The site on this DUF2007 domain-containing protein from Cytophagales posed a problem of mixed chemistry. Nonpolar helix side chains lay among lysines and asparagines, next to a strand with polar and nonpolar residues of its own. A binder, here a 125-residue nanobody, had to cover greasy surface without stranding charges or hydrogen-bonding groups away from water.

Target sequence: MDNWQPVFKDSSPVRVEIVKAILEENDIPAVVLNKQESVYKLHGAYEVLVPKNEFLKAINIVKNEITF

Starting nanobody: QVQLQESGGGLVQPGGSLRLSCAASGFTFGDYDMSWVRQAPGEGREWVSYITANGDDIYYADSVKGRFTIARDNVKNTLYLLMDSLKSDDTAVYYCARDPEPGGFFIGNPGEMVWGQGTQVTVSS

Modelled complex:
């Protein structure tokens, strides 16, 4: 995964799956990574990652087109 | 107190060049990823370039690759955009933008990004 960059992070698995689906609809490969915090920090985080060469295209979609 | 101030815009002929600068104050500039974002009249915002806090990773939109160069000077707290081979389609207000938080991009709050006032770039013969 060295060529992948996070473009979206949220605590809601529903929101990250929506973002992933929208990115894939725009022909951008996307994966969701569950980055669990330690037991002492109960904050979970999900990240949506895209290939580095799709990063700004993905940022444009996420920043402009997706609202929650 | 947190401020971004763009400068260097203007009127230029097609094929011309401009250098935009963005002076940052009121925060630790070197901790934040930065972007240049442009908006033409009646259009949405377009992220044209992105640079990580330490300058190690740089990204360009396909529409500007090979023509624009982003750079940052973390000693002078300044972000730059060097624009070459300008086209009429590059006409827009260009904004310097800071990510909401150190260490990367987070969703939910385009309004929590820090934006400058913008500088107008007009490419016309």
């Amino acid at each position: 995964m060295d060529n992948w960059q996070p473009v979206f992070k949220d605590s809601s698995p529903v929101r990250v799956e929506i973002v992933k689906a929208i990115l894939e609809e725009n022909d951008i490969p996307a994966v969701v990574l569950n980055k669990q915090e330690s037991v002492y920090k109960l904050h979970g985080a999900y990240e949506v990652l895209v290939p580095k060469n799709e990063f700004l295209k993905a940022i444009n979609i996420v920043k402009n087109e997706i609202t929650f | 107190q947190v401020q971004l101030q763009e400068s260097g815009g203007g009127l230029v002929q097609p094929g011309g060049s401009l250098r935009l600068s963005c002076a940052a104050s009121g925060f630790t500039f070197g901790d934040y990823d930065m972007s240049w974002v442009r908006q033409a009249p009646g259009e949405g915002r377009e992220w044209v370039s992105y640079i990580t806090a330490n300058g190690d990773d740089i990204y360009y939109a396909d529409s500007v690759k090979g023509r624009f160069t982003i750079a940052r000077d973390n000693v002078k707290n300044t972000l730059y955009l060097l624009m070459d081979s300008l086209k009429s389609d590059d006409t827009a207000v260009y904004y310097c933008a800071r990510d909401p938080e150190p260490g990367g991009f987070f969703i939910g709050n385009p309004g929590e990004m820090v934006w400058g006032q913008g500088t107008q770039v007009t490419v016309s013969s």

All structures and binding outcomes were predictions from modelled interfaces, not measurements. Numbering is sequential along each chain, with no antibody scheme.

In the starting design, the first reference, framework R45 and W47 met the target helix between L56 and N64. CDR2 residues Y50 and Y59 covered target F55 and L56, and binder D57 paired with target K52. In CDR3, F105, F106 and M113 rested on target V7, K9 and K63, respectively.

## Mutant 1

Introducing Y50V/F105V was predicted to leave binding about the same, so the reference stood. V50 still covered target F55 and L56, while position 105 gave up target V7 and only grazed Q5 and P6. New packing of binder F106 on target F55 and binder I107 on target K9 may have compensated.

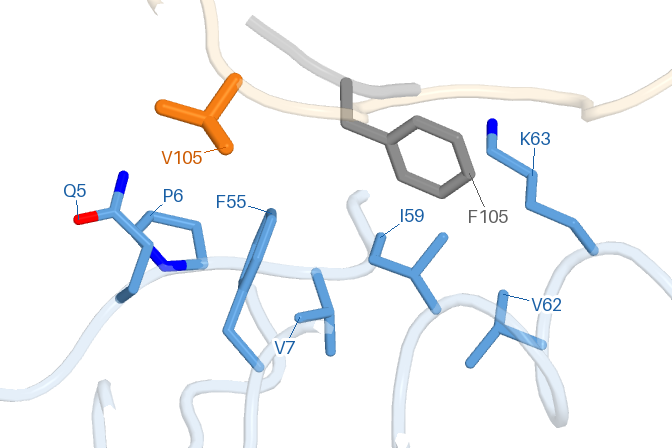
F105V is shown with the old side chain gray, the new one orange, and target residues including Q5, P6 and V7 blue. Each close-up shows one of several predicted models, with close polar atoms joined by dashes; the text counts only contacts that most of the models share.

## Mutant 2

The P100D variant was expected to bind better, and it became the reference. The CDR3 proline had only brushed target K63, and the aspartate found no lasting partner. Binder Y59 gained packing against target Q5, but contacts at the edited position did not explain the improvement.

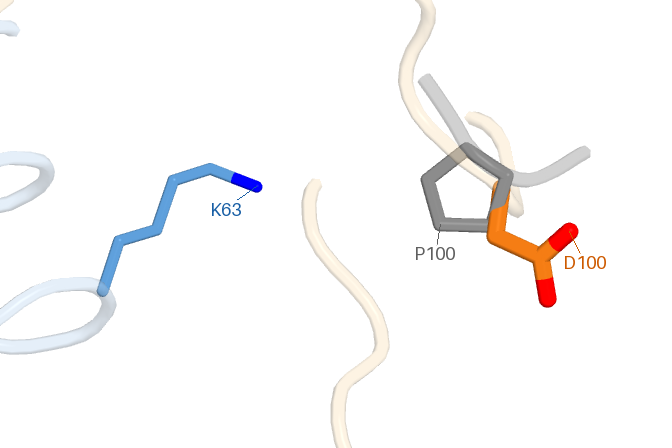
P100D is shown beside target K63.

## Mutant 3

As a result of Y50R/G104A, predicted affinity fell sharply, and neither edit was kept. Y50 had lain against target F55, and G104 had skimmed target K9. The mutant could not be placed reliably. A charge beside the nonpolar helix face was a plausible cause, though the edits were not separated.

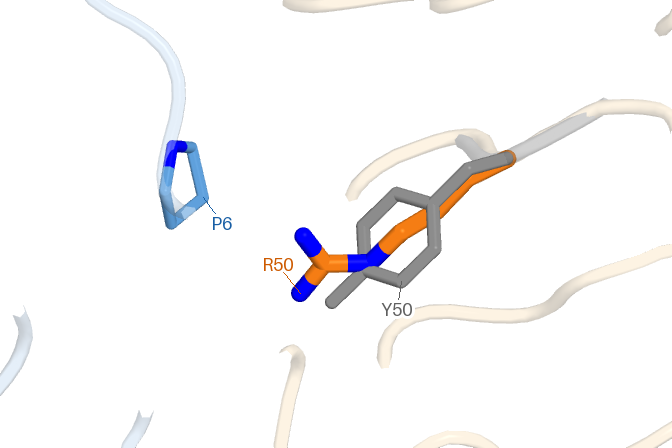
Y50R is shown near target P6, with the old binder laid onto the new pose.

## Mutant 4

For E101L/F105S, the computed affinity call was up. E101 had lacked a stable contact, whereas leucine lay along target strand residues P6, V7, F8 and K9. Position 105 left target K9 and lightly touched D10 and R15.

Binder P102 gained packing on target V7 and a backbone-to-backbone hydrogen bond with K9, and binder D100 gained a backbone hydrogen bond to target K63. Binder Y59 and M113 stopped packing on target Q5 and K63, respectively. Leucine probably helped seat the loop on the strand, but credit belonged to the pair, and both were carried forward.

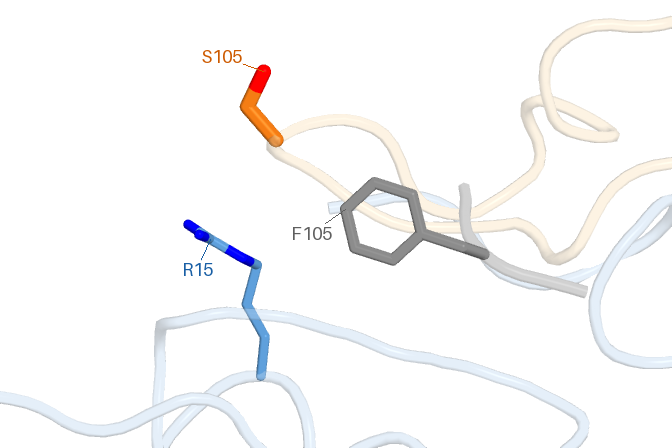
F105S is shown near target R15, with the old binder superimposed on the new pose.

## Mutant 5

Introducing D99K/P102V was predicted to lower binding greatly, and the pair was dropped. D99 had formed a salt bridge with target K63, while P102 had nestled against target V7, F8, V62 and K63 and bonded to the K9 backbone. No dependable pose emerged. Setting lysine opposite lysine could have turned attraction into repulsion.

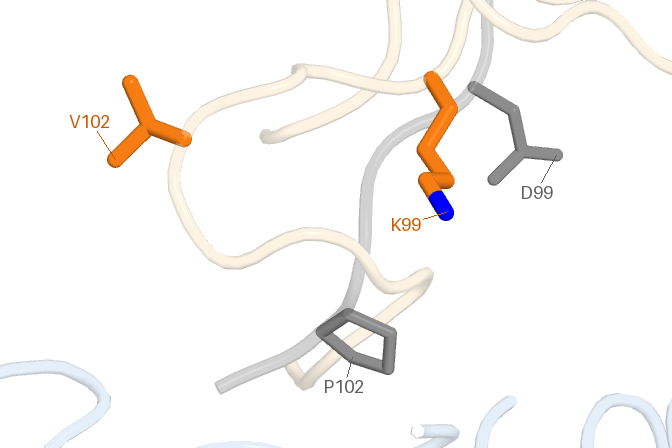
D99K/P102V is shown with the old binder overlaid on the new pose and no target residue close enough to draw.

## Mutant 6

The Y50I/D99K variant was expected to be far less able to bind and was discarded. Y50 had covered target F55 and L56, and D99 had paired with target K63, but the new arrangement was uncertain. A second large loss involving D99K supported the charge argument without isolating it.

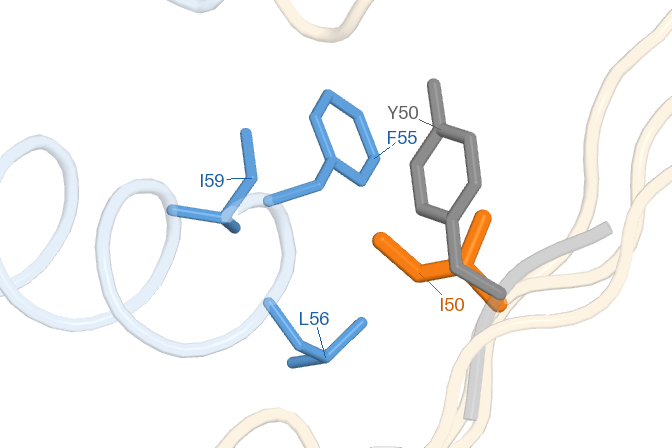
Y50I is shown with target F55, L56 and I59.

## Mutant 7

With Y50V/P102Y, modelled affinity declined, leaving the reference unchanged. V50 retained target F55 and L56, but Y102 lay only against target K9, without proline's broader packing or backbone bond. Binder W47 also lost target L56. New contacts from binder R45 and Y59 apparently did not compensate.

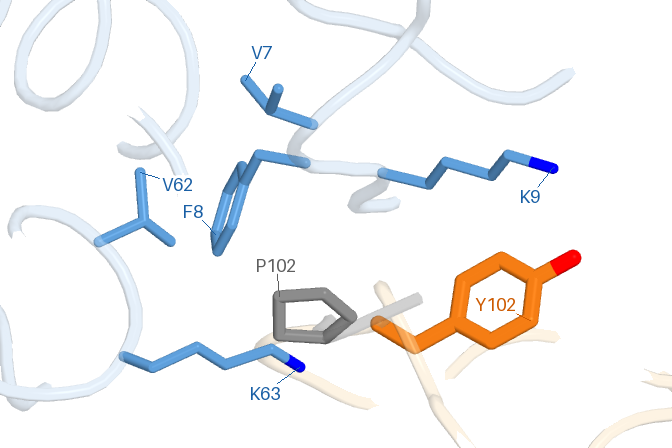
P102Y is shown among target V7, F8, K9, V62 and K63.

## Mutant 8

P102G/I107P registered a rise in predicted affinity and became the reference. Glycine surrendered proline's packing and backbone bond, only grazing target F8 and K9, but its neighbours L101 and G103 each formed a backbone hydrogen bond with the target K9 backbone. Position 107 had no persistent contact before or after. Glycine's flexibility may have let the loop align with the strand, although P107 could also have shaped it.

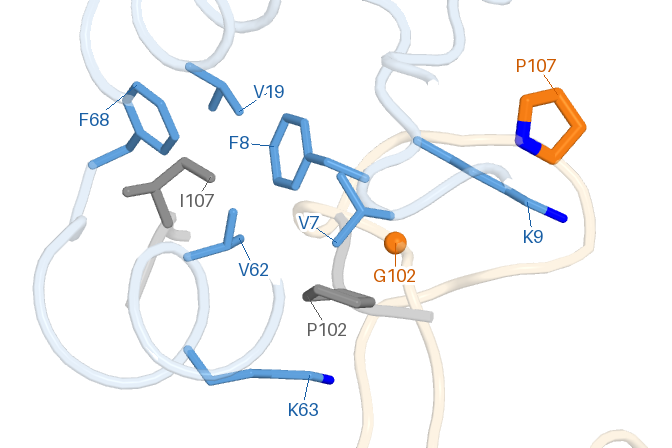
P102G/I107P is shown with target residues including V7, F8, K9 and K63.

## Mutant 9

Introducing L101D was predicted to weaken binding severely, so leucine stayed. Aspartate made a salt bridge with target K9 but lost the packing on P6, V7 and K9. The backbone bonds from binder positions 100, 101 and 103 also disappeared. An ion pair seemed a poor trade for nonpolar contact and backbone pairing.

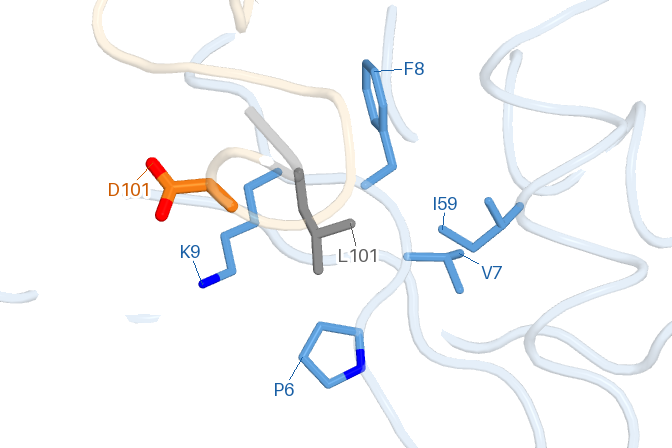
L101D is shown with target P6, V7, F8, K9 and I59.

## Mutant 10

The S105Q variant was expected to bind less well and was not kept. Serine had lightly touched target D10, S11 and R15, whereas glutamine held no consistent contact. The longer side chain may have fitted this polar edge poorly.

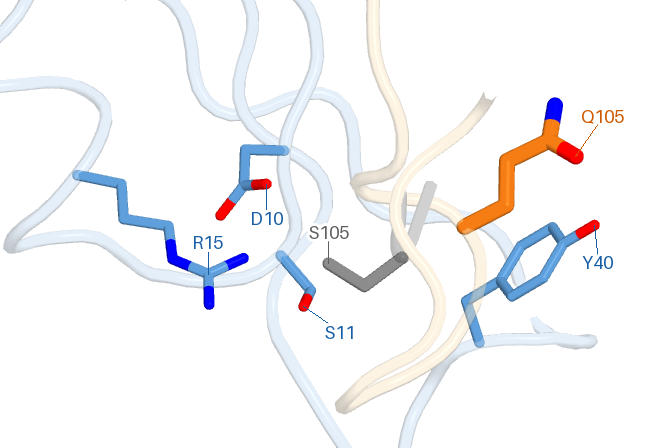
S105Q is shown near target D10, S11, R15 and Y40.

## Mutant 11

As a result of Y59V/N109H, much predicted affinity was lost, and the reference stood. V59 still met target K52, F55 and L56 but lacked tyrosine's hydrogen bond and packing with Q5. Binder W47 also lost target L56. Position 109 never settled against the target, so tyrosine's missing reach and hydroxyl were the likelier, though unproven, cause.

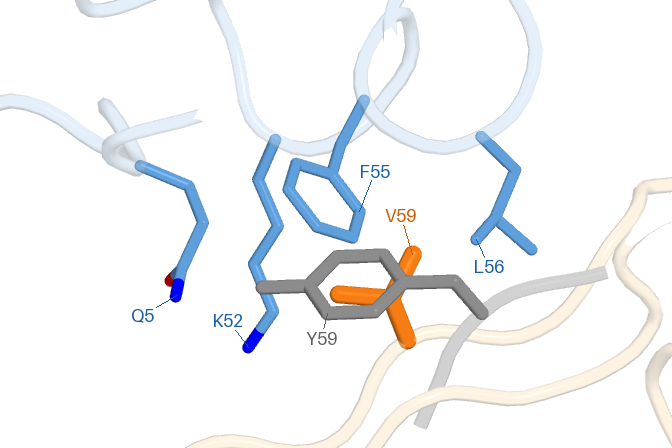
Y59V is shown with target Q5, K52, F55 and L56.

## Mutant 12

For Y59D/L101W, the computed affinity call was steeply down, and both edits were dropped. Y59 had linked target Q5 to the helix face, and L101 had lain along the strand. Without a trustworthy new pose, charge at 59 and excess bulk at 101 both remained possible explanations.

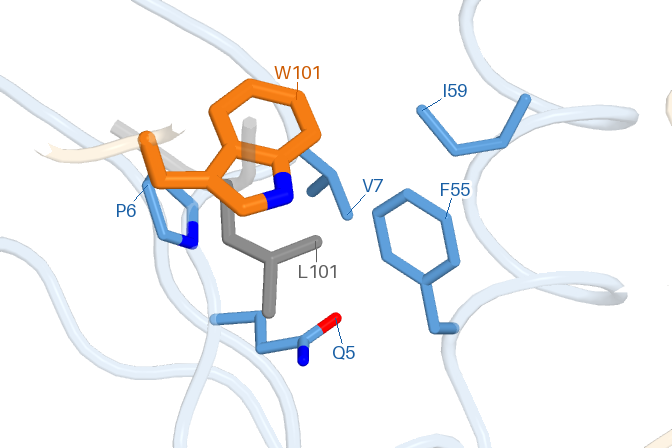
L101W is shown near target Q5, P6, V7, F55 and I59, with the old binder laid onto the new pose.

## Mutant 13

Introducing L101P/F106Y was predicted to lower binding greatly, and neither edit was retained. Proline, which has no backbone NH, lost leucine's bond to target K9 and only skimmed P6, V7, F8 and I59. Y106 reached target K9 and D10, where phenylalanine had made no stable contact, but this apparently could not offset the loosened strand contact.

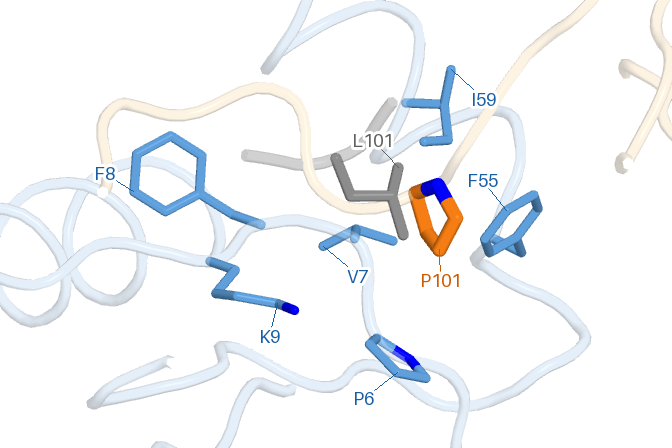
L101P is shown with target P6 through K9, F55 and I59.

## Mutant 14

The D57M variant was expected to bind about equally well, so aspartate remained. Methionine replaced the salt bridge to target K52 with packing against the same residue. Lysine offers a hydrocarbon stem as well as a charged tip, which may explain why either served.

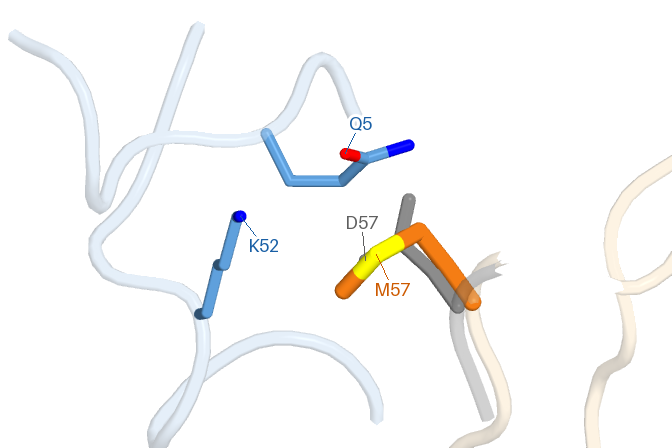
D57M is shown beside target Q5 and K52.

## Mutant 15

With L101R, modelled affinity dropped steeply, and leucine again stayed. Arginine kept the backbone bond to target K9, hydrogen-bonded to Q5 and the P6 backbone, and leaned on F55. However, leucine's strand packing vanished, and binder Y59 stopped packing on target Q5. Added polar bonds seemed unable to replace that nonpolar fit.

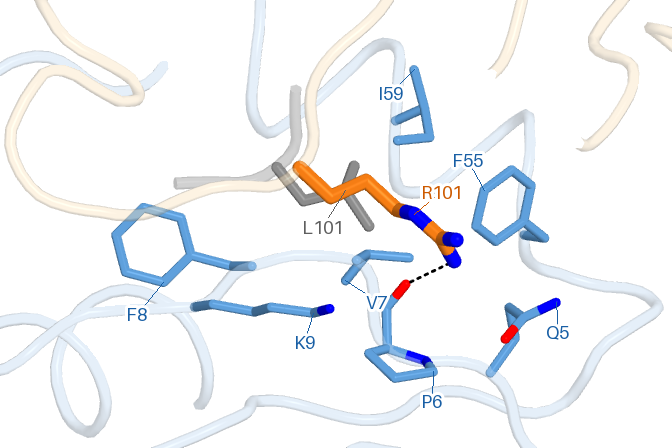
L101R is shown with target Q5 through K9, F55 and I59.

## Mutant 16

D100P/S105F registered a fall in predicted affinity, and these reversions were set aside. Position 100 kept its backbone bond to target K63. F105 only grazed target D10, losing serine's light contacts with S11 and R15, and binder W47 lost target L56. Bulk at 105 may have contributed.

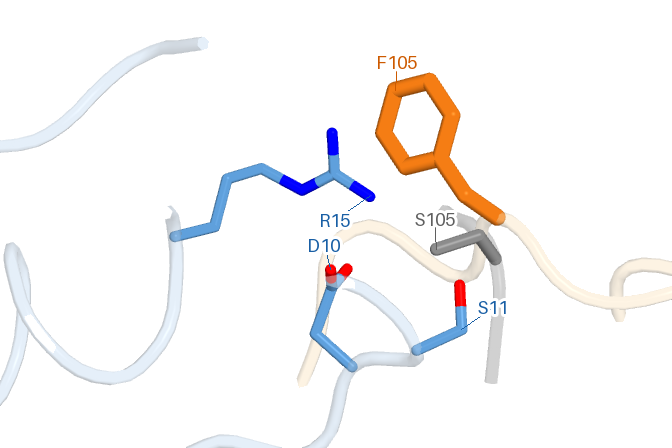
S105F is shown near target D10, S11 and R15.

## Mutant 17

Introducing S105Y was predicted to lower binding, so serine was retained. Tyrosine left target D10, S11 and R15 to rest on K63, while binder W47 lost target L56. As with glutamine, a larger residue appeared to suit this position less well.

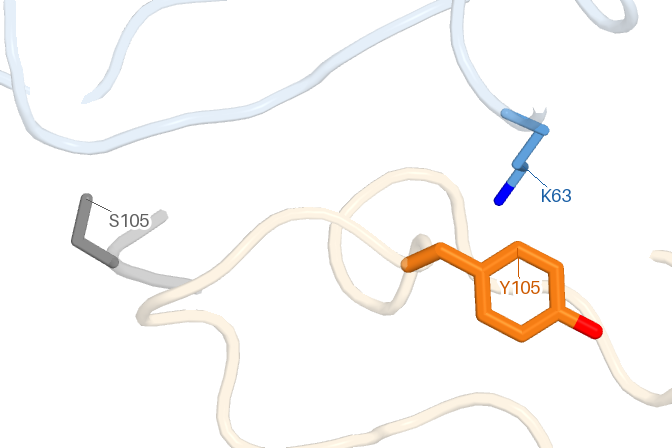
S105Y is shown beside target K63, with the old binder overlaid on the new pose.

## The resulting design

The best design was mutant 8, carrying P100D/E101L/P102G/F105S/I107P. It was predicted to bind far better than the start, with a confidently modelled interface.

Final sequence: QVQLQESGGGLVQPGGSLRLSCAASGFTFGDYDMSWVRQAPGEGREWVSYITANGDDIYYADSVKGRFTIARDNVKNTLYLLMDSLKSDDTAVYYCARDDLGGGSFPGNPGEMVWGQGTQVTVSS

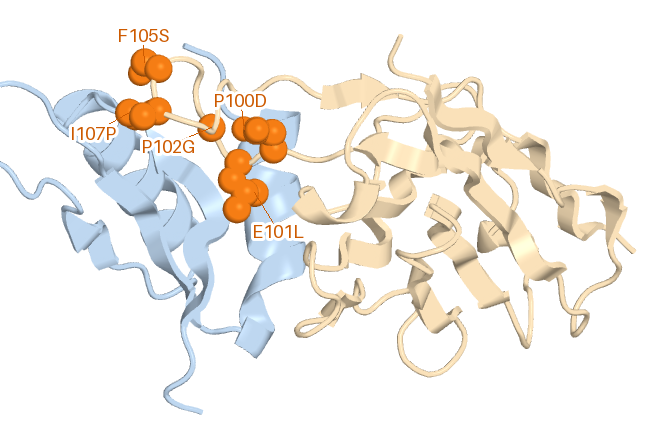
The final complex is shown with the target pale blue, the binder pale orange, and side chains that differ from the start as orange spheres.

The predictions favored a binder that held both helix and strand. On the helix, binder R45 and W47 supplied hydrogen bonds, while W47, Y50 and Y59 covered target F55, L56 and I59. Tyrosine at 59 also reached target Q5, and an acid at 99 paired with target K63. Binder position 57 accepted aspartate or methionine, and valine at 50 preserved the local packing.

Along the strand, the predictions favored leucine at binder position 101, backbone bonds from 101 and 103 to target K9, and a small serine at 105. They also favored D100 and the G102/P107 pair. They disfavored either charge at 101 and larger residues at 105. On the weaker evidence of paired edits, they also argued against proline or tryptophan at 101, positive charge at 50 or 99, and replacing Y59.